A nanobody against a HicA family toxin

The starting design was a 120-residue nanobody (VHH), set with all three CDRs against a loop and a neighbouring helix of its target, an addiction module toxin of the HicA family from a Chloroflexota bacterium. Every structure here was a computed model, and whether a substitution strengthened, weakened or preserved binding was likewise calculated rather than measured.

Target sequence: MLISEARAVAKRDNRVDAMRRNPSSVRFDDLCRLLEDHGFTMRPHSGGSHRVFRHPQLADNLSIPERRPAVRAVYVKKALRAIDAIEEE

Starting nanobody: QVQLQESGGGLVQPGGSLRLSCAASGSISSKNVMGWYRQTPGNQRELVATINSGGDTDYADSLKGRFTISRENAENTVYLQMNSLKPEDTAIYYCKYRSFITIVDSTKYWGQGTQVTVSS

Predicted complex (target, then binder):
Amino acid sequence: MLISEARAVAKRDNRVDAMRRNPSSVRFDDLCRLLEDHGFTMRPHSGGSHRVFRHPQLADNLSIPERRPAVRAVYVKKALRAIDAIEEE
Amino acid sequence: QVQLQESGGGLVQPGGSLRLSCAASGSISSKNVMGWYRQTPGNQRELVATINSGGDTDYADSLKGRFTISRENAENTVYLQMNSLKPEDTAIYYCKYRSFITIVDSTKYWGQGTQVTVSS
């Protein structure tokens, strides 16, 4: 039995786990990249401080306010819940 | 609580066109996504196109504008216009309806599938 499964070929995203453990320290750019890597598309900027993301499997858009040095934890948690709702097929 | 009625499949020559339709009835939610998936033997279902109740659409990259999804809101019916069909488009096409209560909580419904065959 070779290596395996949990380690060598896991599709688990370590960034998701890290952000769950510490949602208060997530930079906006890192969250945007995570969302895009999970199939979200950033909508064209419509003004204001929010960026809007869409995913083919979700009915609602996800709105994330840009904030330095980090996104507020409530929005990080909302983004992670949206990723959890995506079925991998 | 939701019933899906698919139609429009069949046999067509390469380069031809088909229009699939899927009508949803029953307890229709205001927040939903409808779409088309396809499956060939031995493979998982793959996304073709989706459209939400607000009209936002998404397509599989490989389709390159050959397919167009549209929605008639009054009837909760979605259409897939399939142009310039190729033999590799041969598959069973399934309608999917996903109803949302929250961003996380949803219920999924699948149609029975309609066969599309592209062959000389």

Residues are numbered sequentially along each chain, not by an antibody scheme. The target's loop from Arg54 to Asp60 lay against the nanobody's CDR1 and CDR2 and against Phe100 of CDR3. The rest of CDR3 reached the target's Leu62, on a strand, and Arg81 and Ala85, on the helix. Salt bridges joined the nanobody's Lys31, Asp58 and Lys108 to the target's Asp60, Arg54 and Glu87, respectively. Each step was made on the best design so far, the template.

The first step paired Asp58→Glu in CDR2 with Lys108→Tyr in CDR3. Besides forming their salt bridges, Asp58 had rested on the target's Pro56 and Lys108 on its Glu87. Swapped into the template, the pair was predicted to impair binding. The variant had no reliable pose, so neither a longer acid nor a lost positive charge could be singled out, and the template stayed.

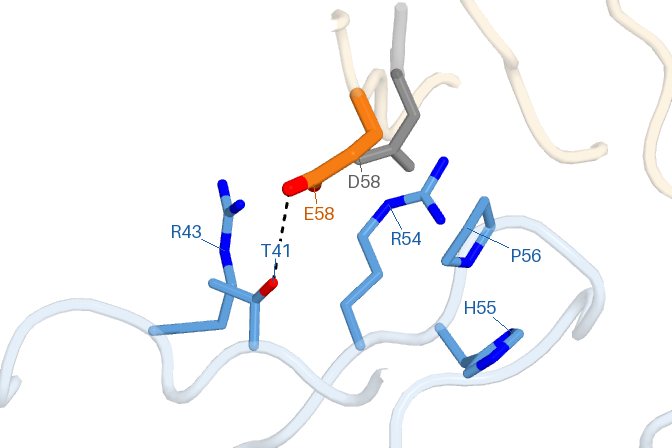
Asp58→Glu near the target's Arg54 and Pro56, with the old side chain in gray, the new one in orange and target residues in blue. Throughout, dashed lines are the polar contacts of just the one model drawn; the text counts only contacts that most of the models share.

Next came Lys31→Arg in CDR1, where the lysine had lain against the target's Asp60 and paired with its charge. In terms of predicted binding, this was neither a gain nor a loss. Arginine kept the salt bridge, while a hydrogen bond appeared at the nanobody's Asp56 and another vanished at its Thr50. Either base apparently served, and the lysine remained.

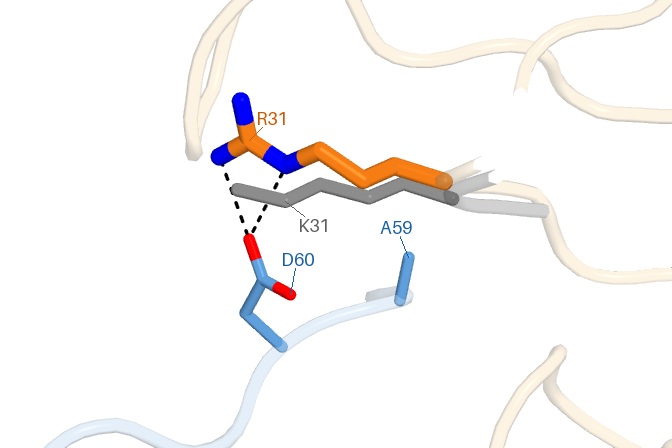
Lys31→Arg beside the target's Ala59 and Asp60.

Ile103→Leu altered a CDR3 residue that had packed against the target's Leu62. When it was introduced, the complex was predicted to be tighter. The leucine sat against Ala82 of the target's helix instead. The two side chains are equally large and similarly hydrophobic, so shape probably made the difference. This became the template.

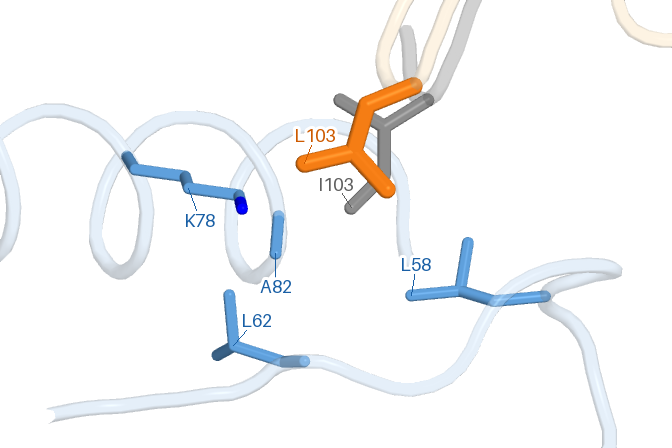
Ile103→Leu among the target's Leu58, Leu62, Lys78 and Ala82.

Asp58→Ala removed the CDR2 carboxylate that had paired with the target's Arg54, beside Pro56. The computed verdict was a probable improvement. Alanine still touched Pro56, but the nanobody shifted. Its Asn52 traded a hydrogen bond to the backbone of the target's Ala59 for one to that of His55 and settled against Pro56. Its Val33 reached the target's Gln57, and its Arg98 gave up its earlier hydrogen bonds. An exposed salt bridge can be worth little, and this one may have favored a poorer seating. The alanine was carried forward.

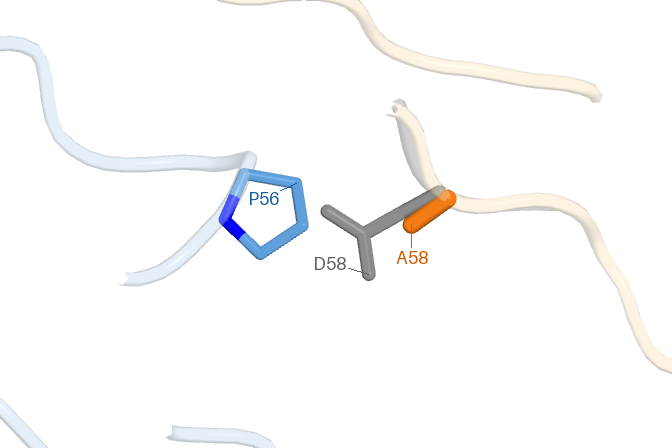
Asp58→Ala at the target's Pro56, with the old binder laid onto the new pose.

In CDR2, Thr50 only grazed the target's Pro56 and Gln57. The Thr50→Trp variant was predicted to be a weaker binder than the template. The indole did pack against Gln57, but the nanobody's Arg98 lost its hydrogen bond to that residue's backbone and turned to the target's Ala85. The added bulk may have disturbed more than it contributed, and the threonine stayed.

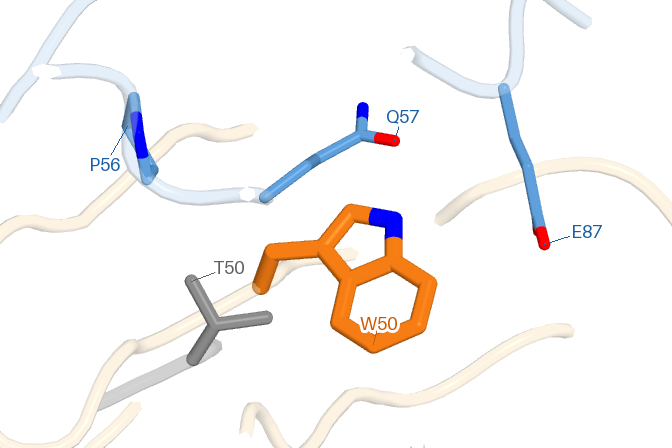
Thr50→Trp near the target's Pro56, Gln57 and Glu87.

The following step combined Thr57→Val, Ala58→Phe and Leu103→Arg. The nanobody's Thr57 had brushed the target's Pro56 and its Ala58 had packed there, while Leu103, since the shift, had lain against the target's Asp60, Leu62 and Lys78. Together they were predicted to impair binding severely and were dropped. Valine made no lasting contact, phenylalanine stayed on Pro56, and the nanobody's Asn52 lost its hold on the loop. Arg103 also put a positive charge close to the target's Lys78, a plausible cost, though not separable from the others.

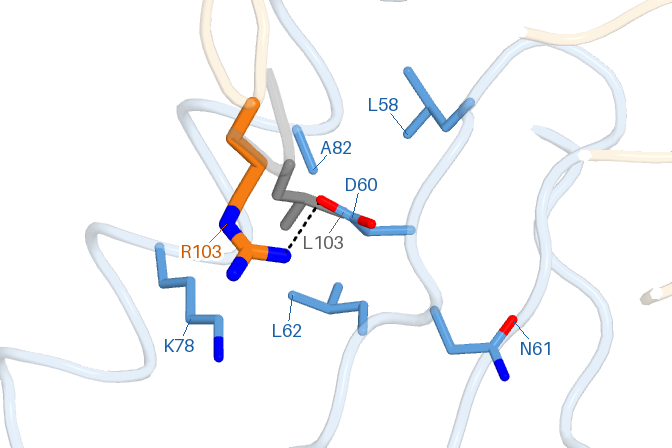
Leu103→Arg among the target's Asp60, Leu62 and Lys78.

Thr50→Ile and Asn52→Trp were made together in CDR2. Thr50 had been marginal, whereas Asn52 had hydrogen-bonded to the backbone of the target's His55 and Leu58 and packed on Pro56. For predicted binding, this was a long step backward, and no trustworthy pose emerged. Tryptophan could hardly reproduce a small amide's bonds to the backbone, although the isoleucine may have contributed. Neither was kept.

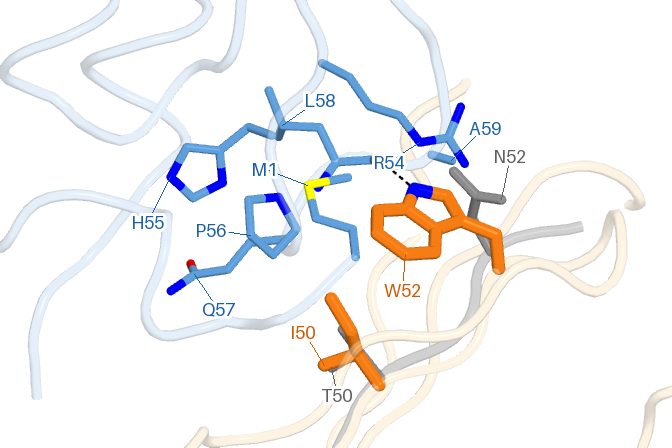
Asn52→Trp and Thr50→Ile along the target's loop from Arg54 to Ala59.

Then came Asn52→Ser, Thr57→Arg and Phe100→Thr. These replaced the same backbone-binding amide, the threonine at the edge of the target's Pro56, and the CDR3 ring that covered the target's Leu58 and Ala59. With all three introduced, the complex was expected to be much weaker, and its pose was unresolved. Shrinking both a polar and a hydrophobic contact was a likely cause, but the blame could not be divided. The template was unchanged.

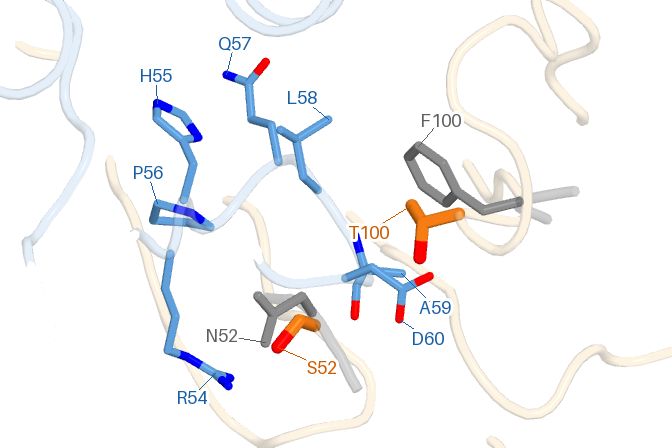
Asn52→Ser and Phe100→Thr near the target's His55, Pro56, Leu58 and Ala59, with the variant laid onto the earlier design's pose.

Lys31→Glu reversed the charge that had paired with the target's Asp60, and Thr57→Ala trimmed the nanobody's light contact with Pro56. The calculation indicated a probable large impairment, with no dependable pose. An acid facing Asp60 would be repelled, which fitted the tolerance of lysine and arginine there, though the alanine was not tested alone. Both were discarded.

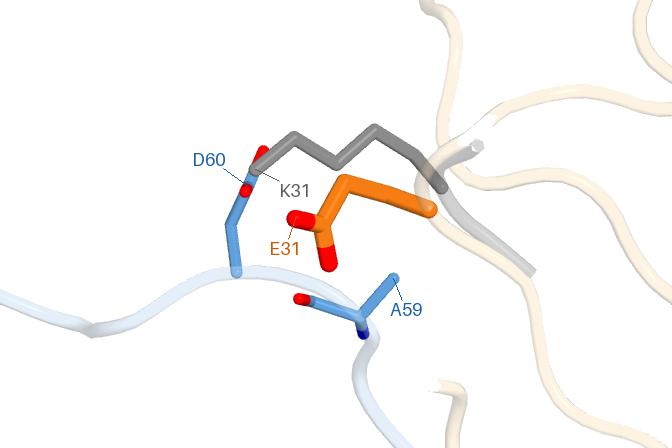
Lys31→Glu by the target's Ala59 and Asp60, with the variant laid onto the earlier design's pose.

Arg98 in CDR3 had been hydrogen-bonded to the backbone of the target's Gln57. The Arg98→Ser variant was modelled as a far weaker binder than the template and could not be placed with confidence. Since this was a lone substitution, the arginine itself mattered, presumably because serine had neither its reach nor its charge. Arg98 stayed.

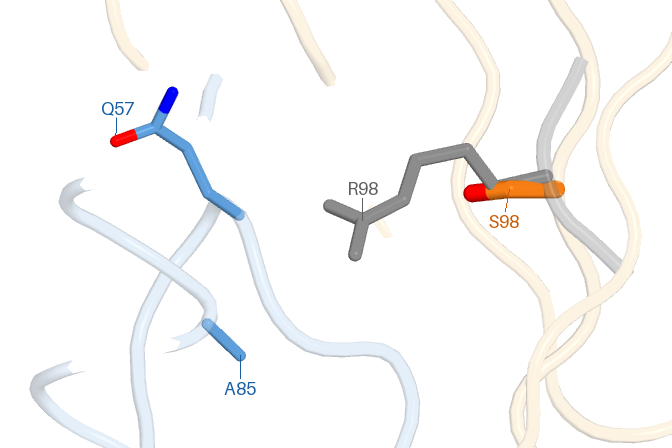
Arg98→Ser near the target's Gln57 and Ala85.

Lys31→Arg returned, again at the salt bridge to the target's Asp60, now with Thr107→Ile at a CDR3 position that had no consistent target contact. Placed in the template, the pair was predicted to boost binding. Arg31 kept the bridge, and Ile107 still stood clear of the target. Elsewhere, the nanobody's Lys96 and Arg98 formed salt bridges with the target's C-terminal Glu89, while its Leu103 left the target's Leu62. Arg31 alone had been neutral in the starting design, so an indirect effect of isoleucine on CDR3 was conceivable but unproven. Both were carried forward.

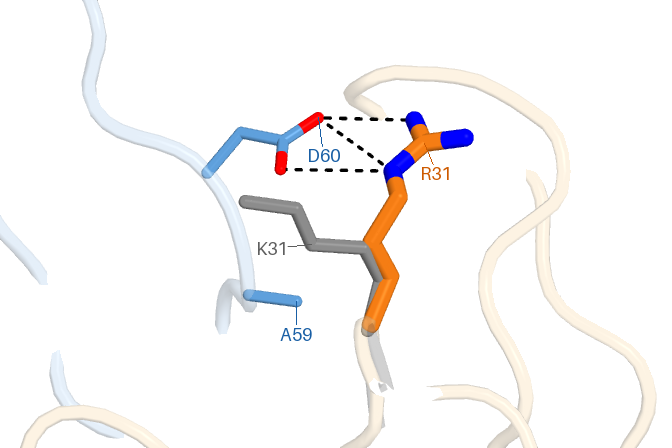
Lys31→Arg facing the target's Ala59 and Asp60.

Ala58→Leu enlarged the CDR2 side chain resting on the target's Pro56. As far as computed binding went, it was neither better nor worse than the template. Leucine extended the contact to the target's Gln57, so there seemed to be room for it but little to earn. Alanine was retained.

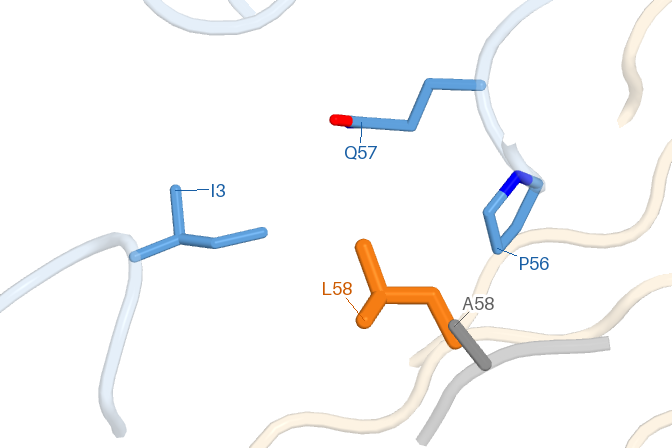
Ala58→Leu beside the target's Pro56 and Gln57.

Asp56→Trp and Ala58→Tyr put aromatic rings into CDR2. Asp56 had packed against the target's Arg54 and Pro56 and formed a salt bridge with Arg54, and Ala58 had sat on Pro56. When these were introduced, the modelled complex was far weaker. Tryptophan spread over the target's Arg54, His55 and Pro56, and tyrosine over Pro56 and Gln57. However, the salt bridge was gone and the nanobody's Asn52 lost its backbone hydrogen bonds, losses that new polar contacts with the target's Glu87 apparently did not offset. The pair was set aside.

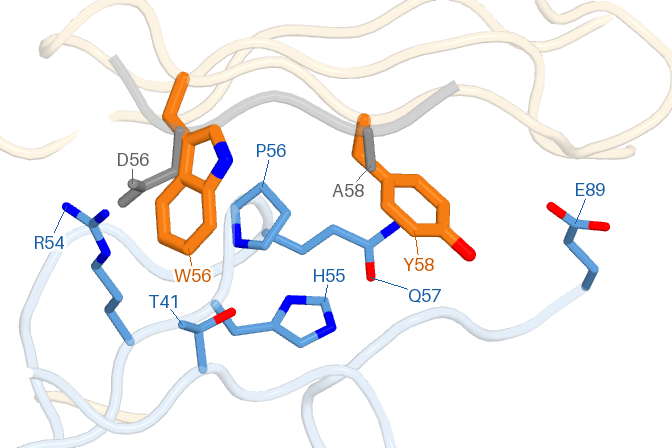
Asp56→Trp and Ala58→Tyr against the target's Arg54, His55, Pro56 and Gln57.

Another step joined Ala58→Leu with Leu103→Tyr and Asp105→Glu in CDR3. Ala58 had touched the target's Pro56, Leu103 its Asp60 and Lys78, and Asp105 nothing consistently. The prediction was a probable improvement. The new leucine again covered the target's Pro56 and Gln57. Tyrosine kept the packing at position 103 and added a hydrogen bond to the backbone of Lys78, while Glu105 just reached the target's Arg81. As the leucine alone had been neutral, the gain probably arose in CDR3, though its two substitutions were never separated. All three entered the template.

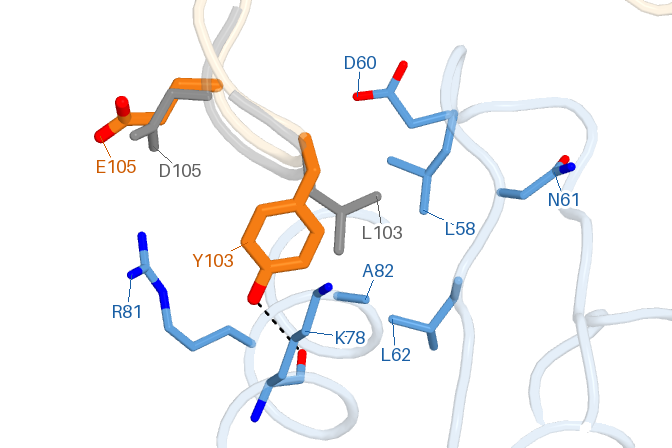
Leu103→Tyr and Asp105→Glu near the target's Asp60, Lys78 and Arg81.

Val33 in CDR1 had packed against the target's Gln57 and Leu58. The Val33→Leu variant was predicted to bind far more weakly than the template. Leucine touched only Gln57, and the nanobody's Asn52 exchanged its bonds to the backbone of the target's His55 and Leu58 for one to Pro56. A single extra carbon seemed enough to push the loop out of register, and valine stayed.

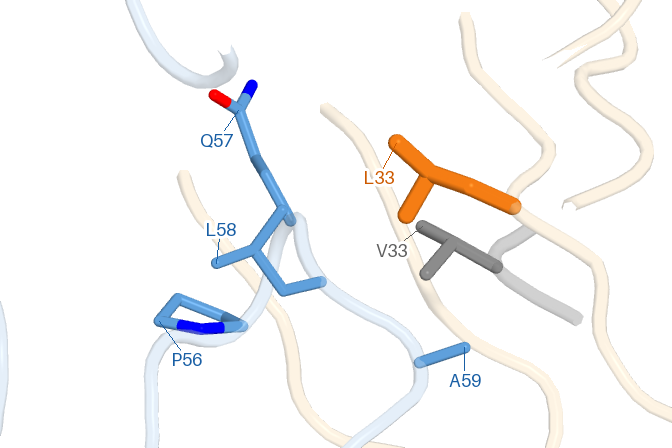
Val33→Leu against the target's loop from Pro56 to Ala59.

Leu58→Asp restored the nanobody's original residue where leucine had covered the target's Pro56 and Gln57. Swapped into the template, it was predicted to impair binding greatly. The salt bridge to the target's Arg54 returned, and so did features of the starting arrangement: the nanobody's Asn52 moved from the target's His55 back to Ala59, and its Val33 left Gln57. This mirrored Asp58→Ala and supported the idea that an acid here drew the nanobody into a poorer seating. Leucine was kept.

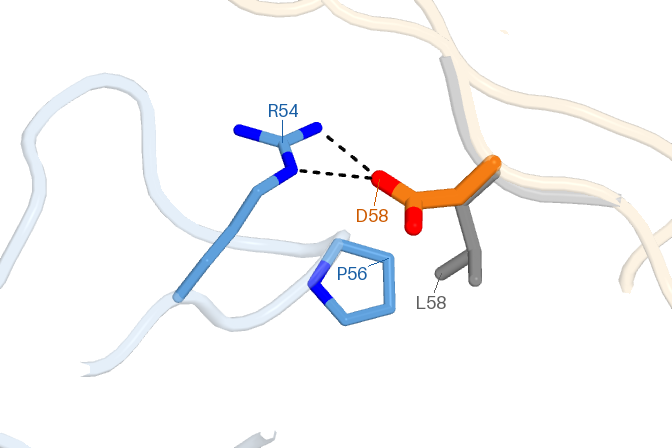
Leu58→Asp near the target's Arg54 and Pro56, with the old binder laid onto the new pose.

Arg98→Tyr and Val104→His both lay in CDR3. Arg98 had bonded to the backbone of the target's Gln57 and paired with Glu89, and Val104 had packed on the target's helix at Arg81, Ala82 and Ala85. In predicted binding, the pair fell far behind the template and gave no credible pose. Losing the arginine could have sufficed, as it had with serine, so the histidine's effect remained unknown. Neither was adopted.

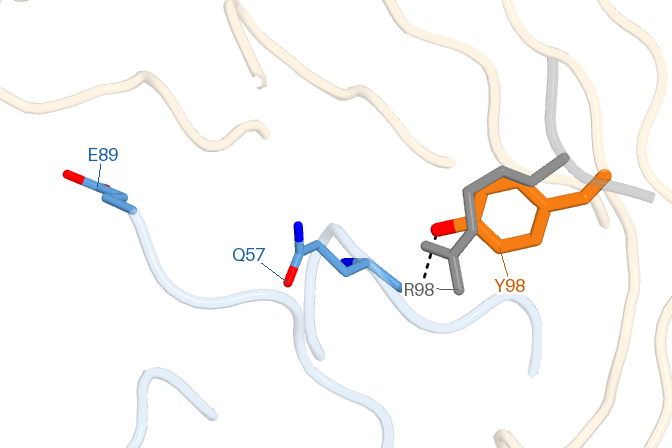
Arg98→Tyr near the target's Gln57 and Glu89.

Asp56→Val removed the CDR2 acid paired with the target's Arg54, and Phe100→Met replaced the CDR3 ring on the target's Leu58 and Ala59. With both in place, the complex was computed to be much weaker, and its geometry was uncertain. The missing charge, the more flexible hydrophobic side chain, or both could have been responsible. The template stood.

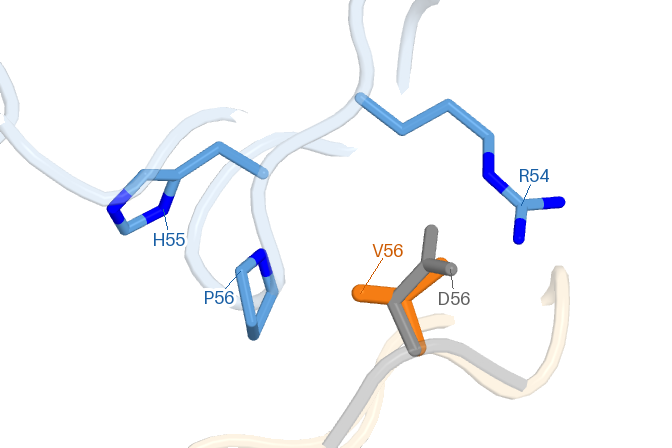
Asp56→Val by the target's Arg54, His55 and Pro56, with the variant laid onto the earlier design's pose.

Lys96→Leu and Phe100→Tyr changed, within CDR3, a salt-bridge partner of the target's Glu89 and the ring over its Leu58 and Ala59. The modelled result was a probable severe impairment. Tyrosine preserved the packing and added a hydrogen bond to the backbone of the target's Gln57, but leucine made no stable contact, and the nanobody's Arg98 no longer packed on Glu89. A loosened hold on Glu89 was the likelier explanation, although a cost from the hydroxyl could not be excluded. Both were rejected.

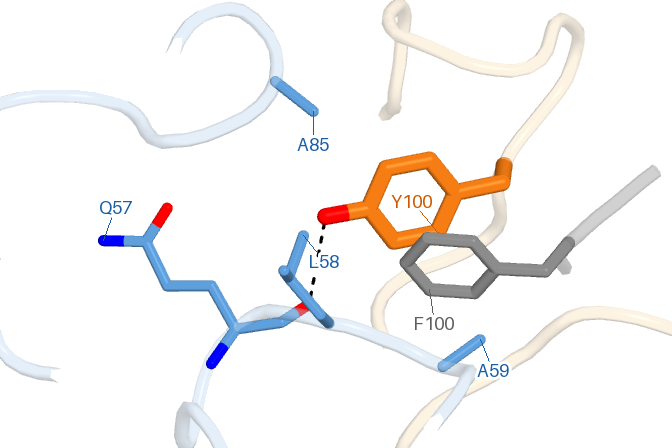
Phe100→Tyr among the target's Gln57, Leu58, Ala59 and Ala85.

The best design overall was therefore the template carrying Lys31→Arg, Asp58→Leu, Ile103→Tyr, Asp105→Glu and Thr107→Ile. It was predicted to bind far better than the starting nanobody, and its interface was modelled with confidence.

Final nanobody: QVQLQESGGGLVQPGGSLRLSCAASGSISSRNVMGWYRQTPGNQRELVATINSGGDTLYADSLKGRFTISRENAENTVYLQMNSLKPEDTAIYYCKYRSFITYVESIKYWGQGTQVTVSS

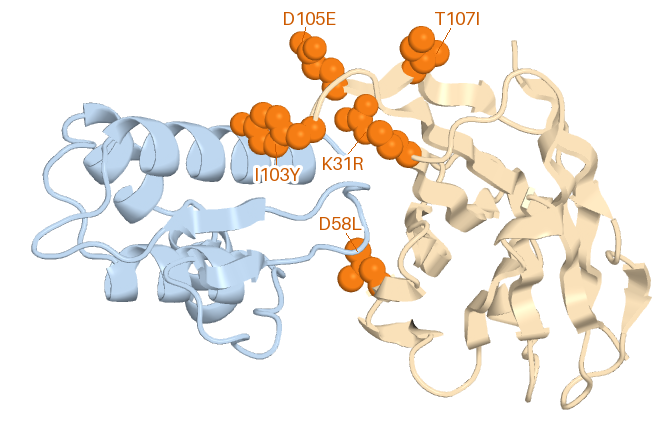
The whole final complex, with the target in pale blue, the nanobody in pale orange and the side chains that differ from the start as orange spheres.

The predictions favored a close fit to the target's loop from Arg54 to Asp60. On the nanobody, that meant a compact Val33 against Gln57 and Leu58, the amide of Asn52 on the loop backbone, and the ring of Phe100 over Leu58 and Ala59. Position 58 of the nanobody did best with alanine or leucine on the target's Pro56. Complementary charges flanked this core: a base at position 31 for the target's Asp60, Asp56 for its Arg54, and Lys96, Arg98 and Lys108 for its Glu89, with Arg98 also holding the backbone of Gln57. At the helix, the favored design placed Tyr103 against the target's Lys78 and Val104 on its Arg81, Ala82 and Ala85.

The clearest things to avoid, each predicted from a lone substitution, were aspartate at nanobody position 58 despite its salt bridge, leucine at 33, tryptophan at 50 and the loss of Arg98. Combined substitutions argued more tentatively against an acid at 31, a base at 103, aromatic rings at 56 and 58, and replacing Asn52, Lys96 or Phe100. Throughout, a new contact was seldom predicted to help if it disturbed the nanobody's hydrogen bonds to the backbone of the target's loop.